The target here is the sulfur carrier protein ThiS from Veillonella, a member of a family of small proteins that carry sulfur for the synthesis of thiamin. The sequence used may be one domain of it.

Target sequence: MEIIVNGESKLVVSNQLSVILDALGYTGKRFVVELNGVIISKETYTTTVLTAADRLEIVSFVGGG

The binder is a nanobody, a single antibody domain that meets its target mainly through three loops, CDR1, CDR2 and CDR3. Its residues are numbered sequentially along the chain.

Starting binder sequence: QVQLQESGGGLVQAGGSLRLSCAASGTISSFIQVGWYRQAPGKEREFVAAIVANRYLQYADSVKGRFTISRDNAKNTVYLQMNSLKPEDTAVYYCAVGDDYTKNAEDIDYWGQGTQVTVSS

Computed backbone of the complex, before any changes:
Amino acid sequence: MEIIVNGESKLVVSNQLSVILDALGYTGKRFVVELNGVIISKETYTTTVLTAADRLEIVSFVGGG
Amino acid sequence: QVQLQESGGGLVQAGGSLRLSCAASGTISSFIQVGWYRQAPGKEREFVAAIVANRYLQYADSVKGRFTISRDNAKNTVYLQMNSLKPEDTAVYYCAVGDDYTKNAEDIDYWGQGTQVTVSS
Repeated sequence: MEIIVNGESKLVVSNQLSVILDALGYTGKRFVVELNGVIISKETYTTTVLTAADRLEIVSFVGGG
Repeated sequence: QVQLQESGGGLVQAGGSLRLSCAASGTISSFIQVGWYRQAPGKEREFVAAIVANRYLQYADSVKGRFTISRDNAKNTVYLQMNSLKPEDTAVYYCAVGDDYTKNAEDIDYWGQGTQVTVSS
């Protein structure tokens, strides 16, 4: 299915947010996920399900260290 | 290594207001989450409010419309304005920062020492 990630169309093979994040390379810490205007807390990544045309905004905090 | 120090707690009658402050030794805007948790006697720490990614304001359902989180970047300080206080709001309030947005206290990276808020009926 196609979703919008940071303003760009991406083809994903899963509808599970945790799996999608892993596939996009967002692992570990220091990022925030907004799904359709609502930020998602980390403990709910495994229970959040996307549908086609959903919009993800992922903000990474890349520090100097 | 960040140190957090809360202030502004005290005794207040139900319906009253208090403003909590949290001064930080490190730059709070460098964290994904800066916010407030609370712990009543015999209970676990619970999420109250947070500023996430320096822009998203999040509140527990029990405090929405009554509490407002804010910050002053120049003073490196986060605030919790608590209005319409209820006896159920009685707790030790903790400032918290972390590298993830989470509501689980177990995932918080740094805690303040806490400030007592007591709301009498």

In the starting model, the middle of the interface was greasy. Ile32 in the binder's CDR1 and Val52 and Ala53 in its CDR2 packed against the target's Val32, Ile39 and Phe61, while the binder's Tyr56 packed on the target's Ile39 and Glu34 and hydrogen-bonded to Glu34. CDR3 covered a more polar edge. There the binder's Asp99, Asp100 and Asp109 formed salt bridges with the target's Arg30, Lys42 and Lys29, respectively, and Tyr101 packed on the target's Ile39, Ile40 and Ser41. Nearby, the binder's Thr102, Lys103 and Asn104 lay against the target's Glu43.

The structures and the effects on binding described below were all computed; none was measured in a laboratory. Each trial altered the best design so far, called the reference.

Trial 1 introduced A53F/Y56W, two changes in CDR2. The pair seemed to help predicted binding, and the variant became the new reference. Ala53 had touched the target's Val32 and Phe61; Phe53 reached Val59 and Ser60 as well. Trp56 gave up the hydrogen bond to the target's Glu34 but packed on Val32, Ile39 and Val59. Larger aromatic surfaces probably suited this greasy patch, though the two contributions cannot be separated.

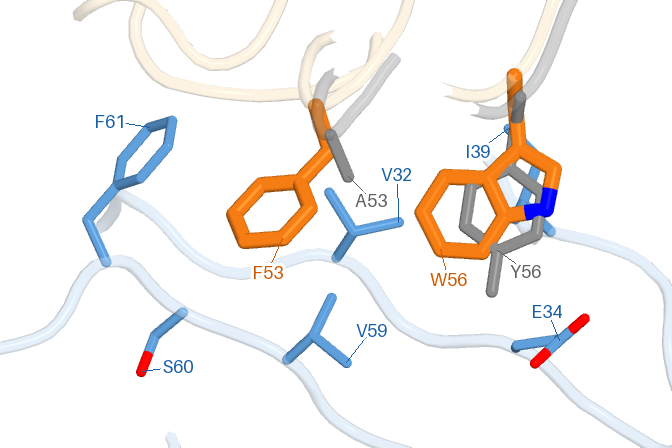
Changes A53F and Y56W near the target's Val32, Glu34, Ile39, Val59, Ser60 and Phe61, with the old side chains in gray, the new ones in orange and the target's residues in blue. Throughout, dashed lines are the polar contacts of just the one model drawn; only those that persist from model to model count as bonds in the text.

Trial 2 carried V52I/D99S, one change in CDR2 and one in CDR3. The model said that the pair weakened the interface with the target, so the reference stayed. Ile52 kept Val52's packing on the target's Val32 and Ile39. Ser99 kept the backbone pairing with the target's Arg30 but lost the salt bridge to it, and the binder's Asp109 lost its own bridge to Lys29. Loss of negative charge beside basic residues is the likelier reason.

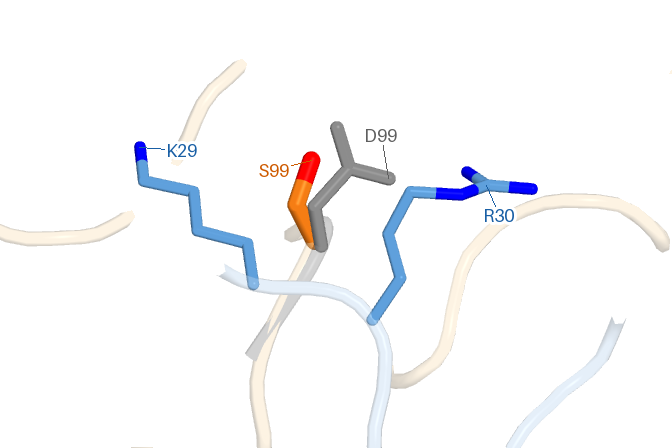
Change D99S beside the target's Lys29 and Arg30.

Trial 3 combined F31P in CDR1 with F53Y in CDR2. Owing to these changes, the modelled complex weakened, and the reference was kept. Residue 31 had only grazed the target's Phe61, and still did as proline. Tyr53 gained a hydrogen bond to the backbone of the target's Ser60 but no longer packed on Val32. The added polarity may have cost more at this greasy spot than the new bond returned, but proline's effect on the loop cannot be excluded.

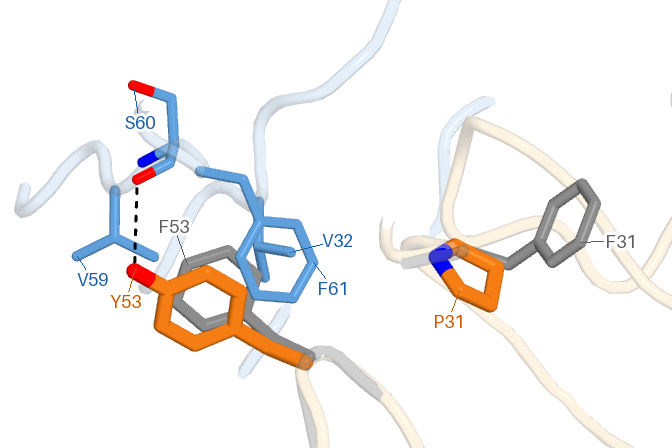
Changes F53Y and F31P near the target's Val32, Val59, Ser60 and Phe61.

Trial 4 paired S30T in CDR1 with Y101R in CDR3. The variant's predicted engagement with the target faded severely, and the reference stood. Before the changes, Ser30 made a backbone hydrogen bond to the target's Arg30, and Tyr101 packed on Ile39, Ile40 and Ser41. The variant could not be placed reliably, so its contacts cannot be compared. A positive charge in place of an aromatic ring, on a surface already rich in lysine and arginine, is a plausible culprit.

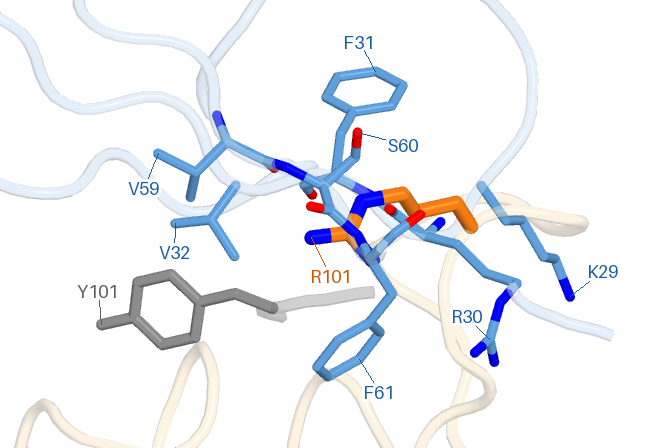
Change Y101R, with the variant laid onto the earlier design's pose, and the target's Lys29, Arg30, Phe31, Val32, Val59, Ser60 and Phe61.

Trial 5 made I32T in CDR1 and Y101P in CDR3. In silico, the variant's affinity declined greatly relative to the reference, which was retained. Ile32 had packed on the target's Arg30, Phe31, Val32 and Phe61, and Tyr101 on Ile39, Ile40 and Ser41. Again the model offered no dependable placement. Both replacements removed greasy surface, which probably mattered, but the trial does not say which loss was worse.

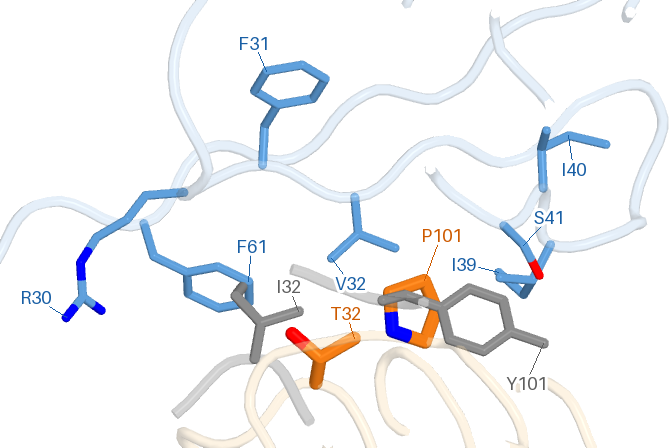
Changes Y101P and I32T near the target's Arg30, Phe31, Val32, Ile39, Ile40, Ser41 and Phe61.

Trial 6 brought together S30I in CDR1 and D99R in CDR3. It would seem that the pair left predicted affinity for the target much lower, and the reference did not move. Ile30 lost the backbone hydrogen bond to the target's Arg30. Arg99 kept its backbone pairing with that same residue, but the salt bridge was gone. Placing a positive charge where a negative one had faced arginine probably caused repulsion, while the share due to Ile30 is unknown.

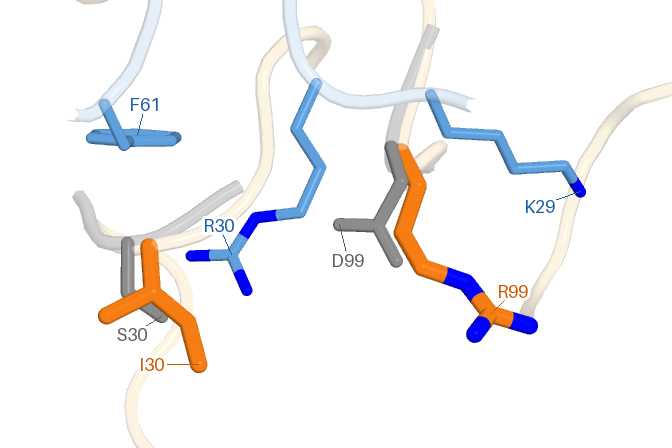
Changes D99R and S30I beside the target's Lys29, Arg30 and Phe61.

Trial 7 tested F31W in CDR1 with Y101H in CDR3. The pair seemed to hurt predicted binding, and the reference remained. Trp31 grazed the target's Phe61 much as Phe31 had. His101 held the backbone pairing with the target's Lys42 and the packing on Ile39 and Ser41 but lost contact with Ile40. A smaller, more polar ring probably covered this greasy spot less well.

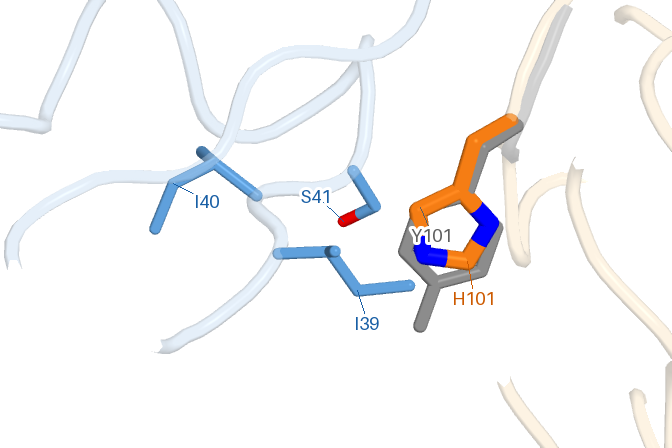
Change Y101H beside the target's Ile39, Ile40 and Ser41.

Trial 8 kept F31W and joined it to S29R, also in CDR1. The model said that the pair left the interface with the target about as strong as before, so the reference was not replaced. Both positions lay at the rim, hardly meeting the target's Phe61 before or after. With so little contact at stake, a small effect is unsurprising.

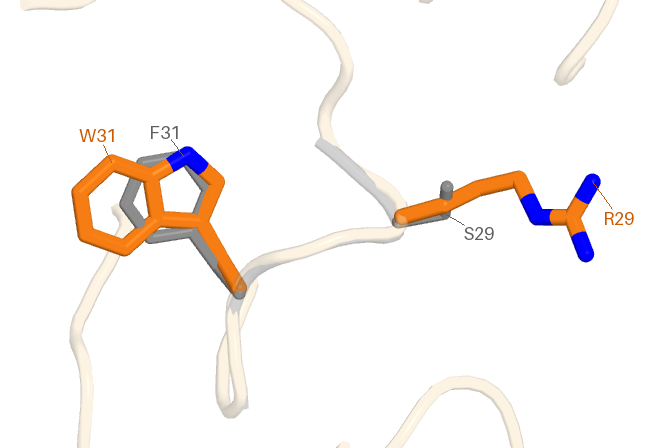
Changes S29R and F31W in the binder's CDR1, with no target residue close enough to be drawn.

Trial 9 put W56Y in CDR2 together with K103E in CDR3. Owing to these changes, the predicted complex weakened, and the reference was kept. Tyr56 packed on the target's Glu34 and Ile39 but no longer on Val32 or Val59. Glu103 preserved the backbone hydrogen bond to the target's Glu43 while setting a like charge close to it. Lost greasy packing and charge repulsion could each have contributed.

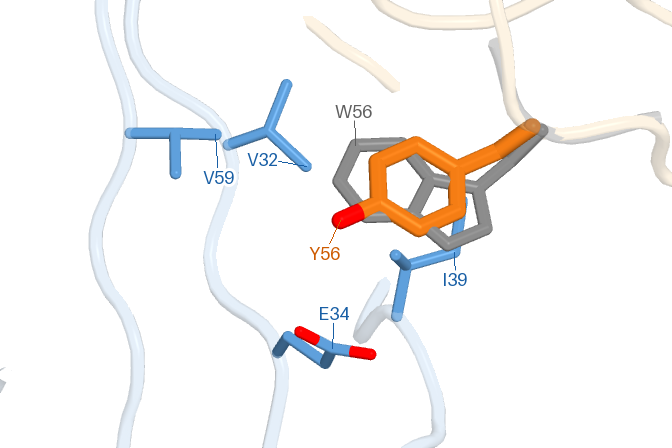
Change W56Y near the target's Val32, Glu34, Ile39 and Val59.

Trial 10 combined F31Y in CDR1 with Y101W in CDR3. The variant's modelled engagement with the target likely intensified, and it became the new reference. Tyr31 still only skimmed the target's Phe61. Trp101 packed on Ile39 and Ser41, lost Ile40, and kept the backbone pairing with Lys42. The contact list thus grew no longer; tryptophan's larger aromatic surface may account for the gain, but the contacts do not prove it.

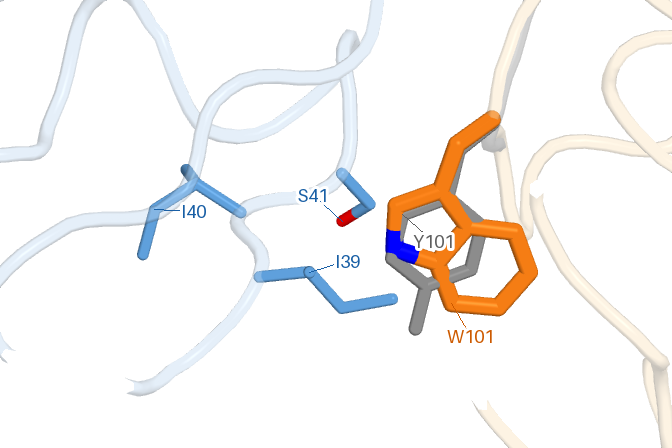
Change Y101W beside the target's Ile39, Ile40 and Ser41.

Trial 11 applied F53A in CDR2 and W101Y in CDR3, each restoring the starting residue. In silico, the variant's affinity declined relative to the reference, which was carried on. Ala53 packed only on the target's Phe61, losing Val32, Val59 and Ser60, and the binder's neighbouring Trp56 lost Val59. Tyr101 regained Ile40. Shrinking the side chain at 53 probably opened the greasy patch, though the change at 101 may have added to the loss.

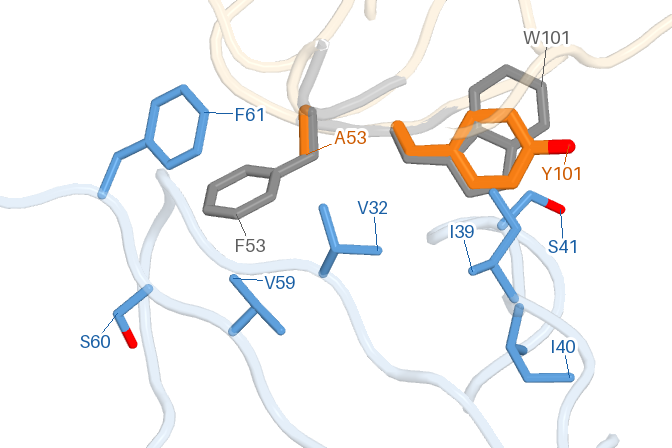
Changes W101Y and F53A near the target's Val32, Ile39, Ile40, Ser41, Val59, Ser60 and Phe61.

Trial 12 set Y31F in CDR1 beside V52D in CDR2. It would seem that the pair left predicted affinity far lower, and the reference was unchanged. Tyr31 had barely met the target, whereas Val52 had packed on the target's Val32 and Ile39. No trustworthy placement emerged for the variant. The likelier reason is that a charged aspartate was poorly suited to sit against two greasy residues.

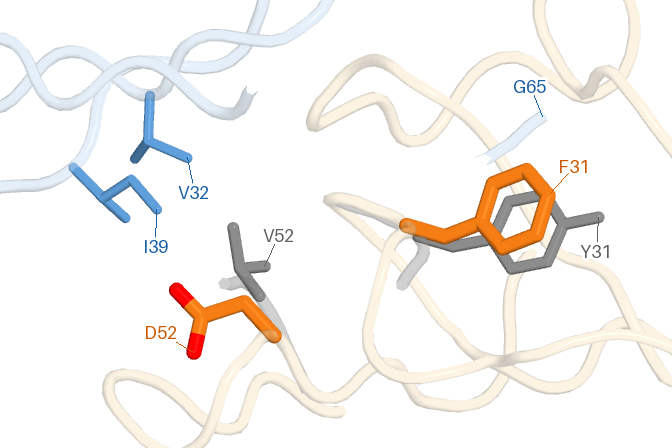
Changes V52D and Y31F, with the target's Val32, Ile39 and Gly65.

Trial 13 made Y31G in CDR1 and W101G in CDR3. The pair seemed to hurt predicted binding badly, and the reference held. Trp101 had packed on the target's Ile39 and Ser41, and Tyr31 had little contact to lose. The variant's position on the target was too uncertain to read. Glycine has no side chain with which to cover the surface, so the loss at 101 probably weighed more.

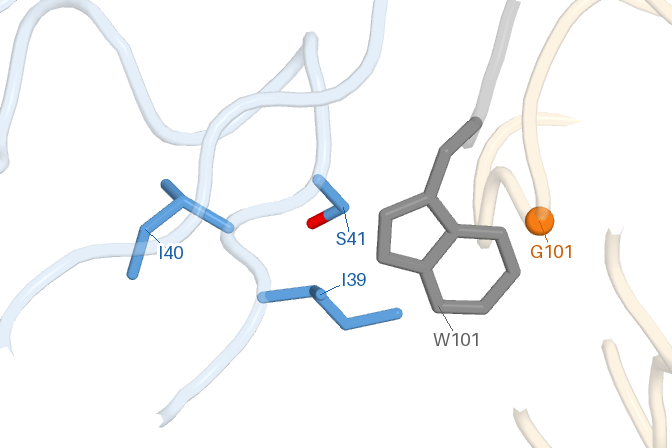
Change W101G, with the variant laid onto the earlier design's pose, beside the target's Ile39, Ile40 and Ser41.

Trial 14 joined F53A and W56Y, both in CDR2. The model said that the pair greatly weakened the interface with the target, and the reference stayed in place. Ala53 made only slight contact with the target's Val32, and Tyr56 packed on Ile39 alone, where Trp56 had also covered Val32 and Val59. Cutting back two neighbouring aromatic side chains probably left much of the greasy patch uncovered.

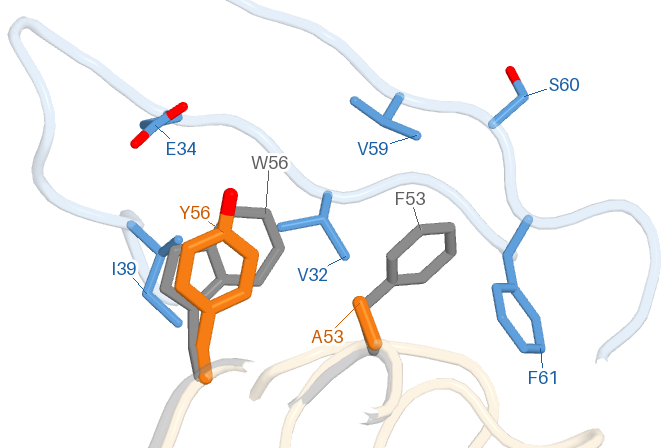
Changes F53A and W56Y near the target's Val32, Glu34, Ile39, Val59, Ser60 and Phe61.

Trial 15 introduced D107G/D109I, both in CDR3. Owing to these changes, the modelled complex strengthened, and the variant became the new reference. Residue 107 had no steady contact with the target before or after, and Ile109 lost Asp109's salt bridge to the target's Lys29. Elsewhere, the binder's Asp100 gained a hydrogen bond to the backbone of Arg30, and Asn104 gained a backbone hydrogen bond to Glu43, while Thr102 lost its bond to Glu43. These mixed shifts do not clearly explain the gain.

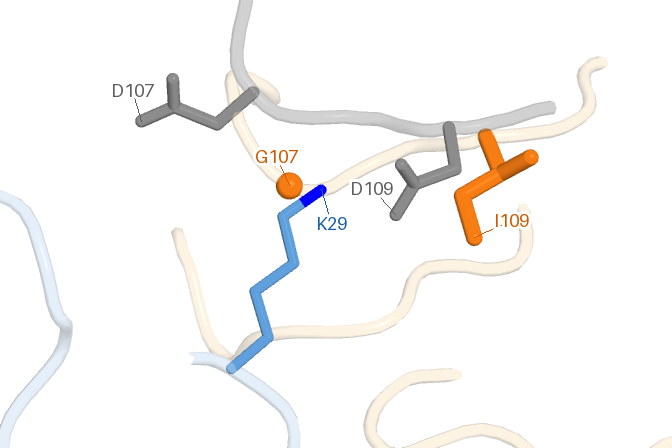
Changes D109I and D107G, with the target's Lys29.

Trial 16 paired S30M in CDR1 with N104Y in CDR3. The variant's predicted engagement with the target likely faded, and the reference was retained. Met30 kept the backbone hydrogen bond to the target's Arg30. Tyr104 still packed on Glu43 but lost its backbone hydrogen bond there, although the binder's Thr102 regained one. With gains and losses so mixed, the contacts do not settle the cause.

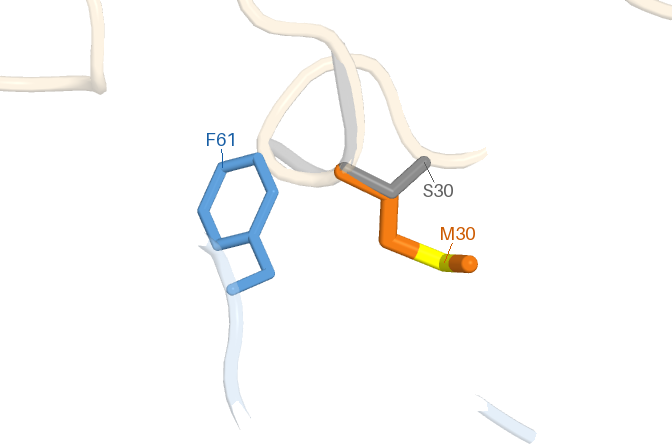
Change S30M near the target's Phe61.

Trial 17 replaced two neighbouring acids in CDR3 with D99Y/D100N. In silico, the variant's affinity declined greatly relative to the reference, which stood. Asp99 had bridged to the target's Arg30, and Asp100 to Lys42. The variant could not be placed with confidence. Neither tyrosine nor asparagine carries a negative charge, so losing both salt bridges is the probable reason.

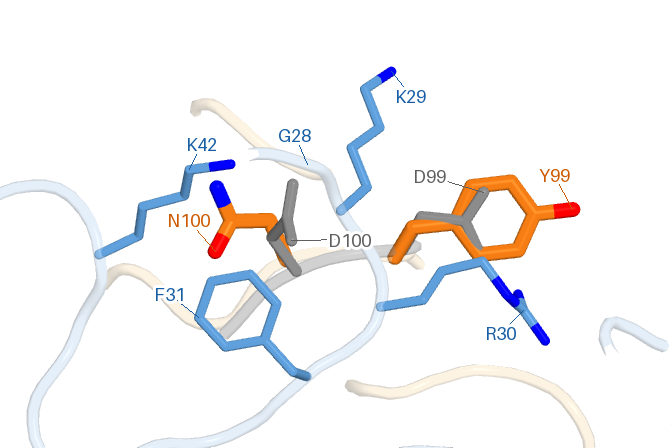
Changes D100N and D99Y, with the variant laid onto the earlier design's pose, and the target's Gly28, Lys29, Arg30, Phe31 and Lys42.

Trial 18 made I32Y in CDR1 and K103Y in CDR3. It would seem that the pair left predicted affinity much lower, so the reference was kept. Ile32 had packed on the target's Arg30, Val32 and Phe61, and Lys103 had made a backbone hydrogen bond to Glu43. The new arrangement was not resolved reliably. Tyrosine may be too bulky or too polar for the place isoleucine filled, but the change at 103 clouds the matter.

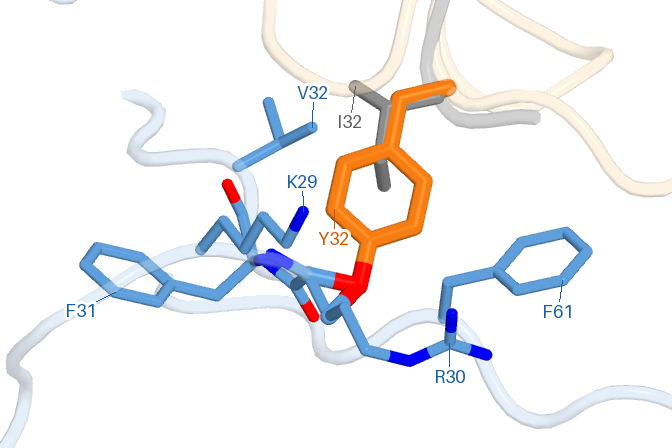
Change I32Y near the target's Lys29, Arg30, Phe31, Val32 and Phe61.

Trial 19 made S30T/Y31F, both in CDR1. The pair seemed not to matter for predicted binding, and the reference was not replaced. Thr30 kept the backbone hydrogen bond to the target's Arg30, and Phe31 grazed Phe61 just as Tyr31 had. Preserved contacts fit the unchanged prediction.

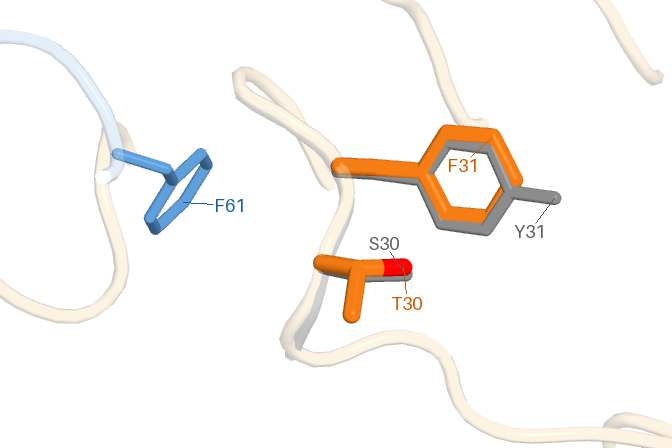
Changes S30T and Y31F near the target's Phe61.

The best design overall was therefore the one from trial 15, which carried A53F, Y56W, F31Y, Y101W, D107G and D109I. It was predicted to bind far better than the starting design.

Final binder sequence: QVQLQESGGGLVQAGGSLRLSCAASGTISSYIQVGWYRQAPGKEREFVAAIVFNRWLQYADSVKGRFTISRDNAKNTVYLQMNSLKPEDTAVYYCAVGDDWTKNAEGIIYWGQGTQVTVSS

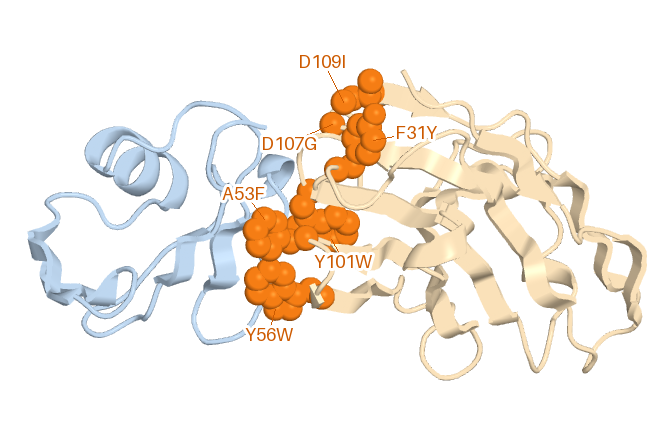
The whole final complex, with the target in pale blue, the binder in pale orange and the side chains that differ from the start as orange spheres.

What does this target want from a binder? The predictions favor broad, greasy cover over its Val32, Ile39, Val59 and Phe61. Binder positions 53 and 56 carried much of it: phenylalanine and tryptophan came out ahead, and every trial that trimmed either one, or made it more polar, fared worse, though always alongside another change. Position 32 favored isoleucine over threonine or tyrosine, and position 52 a greasy residue over aspartate, with the same caution.

At position 101, next to the target's Ile39 and Ser41, a large aromatic side chain is favored. Tryptophan appeared in the better designs and tyrosine served before it, while histidine, arginine, proline and glycine all came in losing pairs.

Positions 99 and 100 favor aspartate, facing the target's Arg30 and Lys42. Serine, arginine and tyrosine at 99, and asparagine at 100, all accompanied losses. Yet negative charge was not needed everywhere: the design improved after Asp107 and Asp109 were replaced together, for reasons the contacts leave open.

Near the target's Glu43, it seems prudent to keep Lys103 and Asn104, since a glutamate or tyrosine at 103 and a tyrosine at 104 appeared only in weaker variants. The rim is more forgiving. Phenylalanine, tyrosine and tryptophan all appeared tolerable at 31, and threonine at 30 did no evident harm when its backbone bond survived. Above all, the predictions warn against charge or lost bulk in the greasy center, and against positive charge facing the target's basic edge.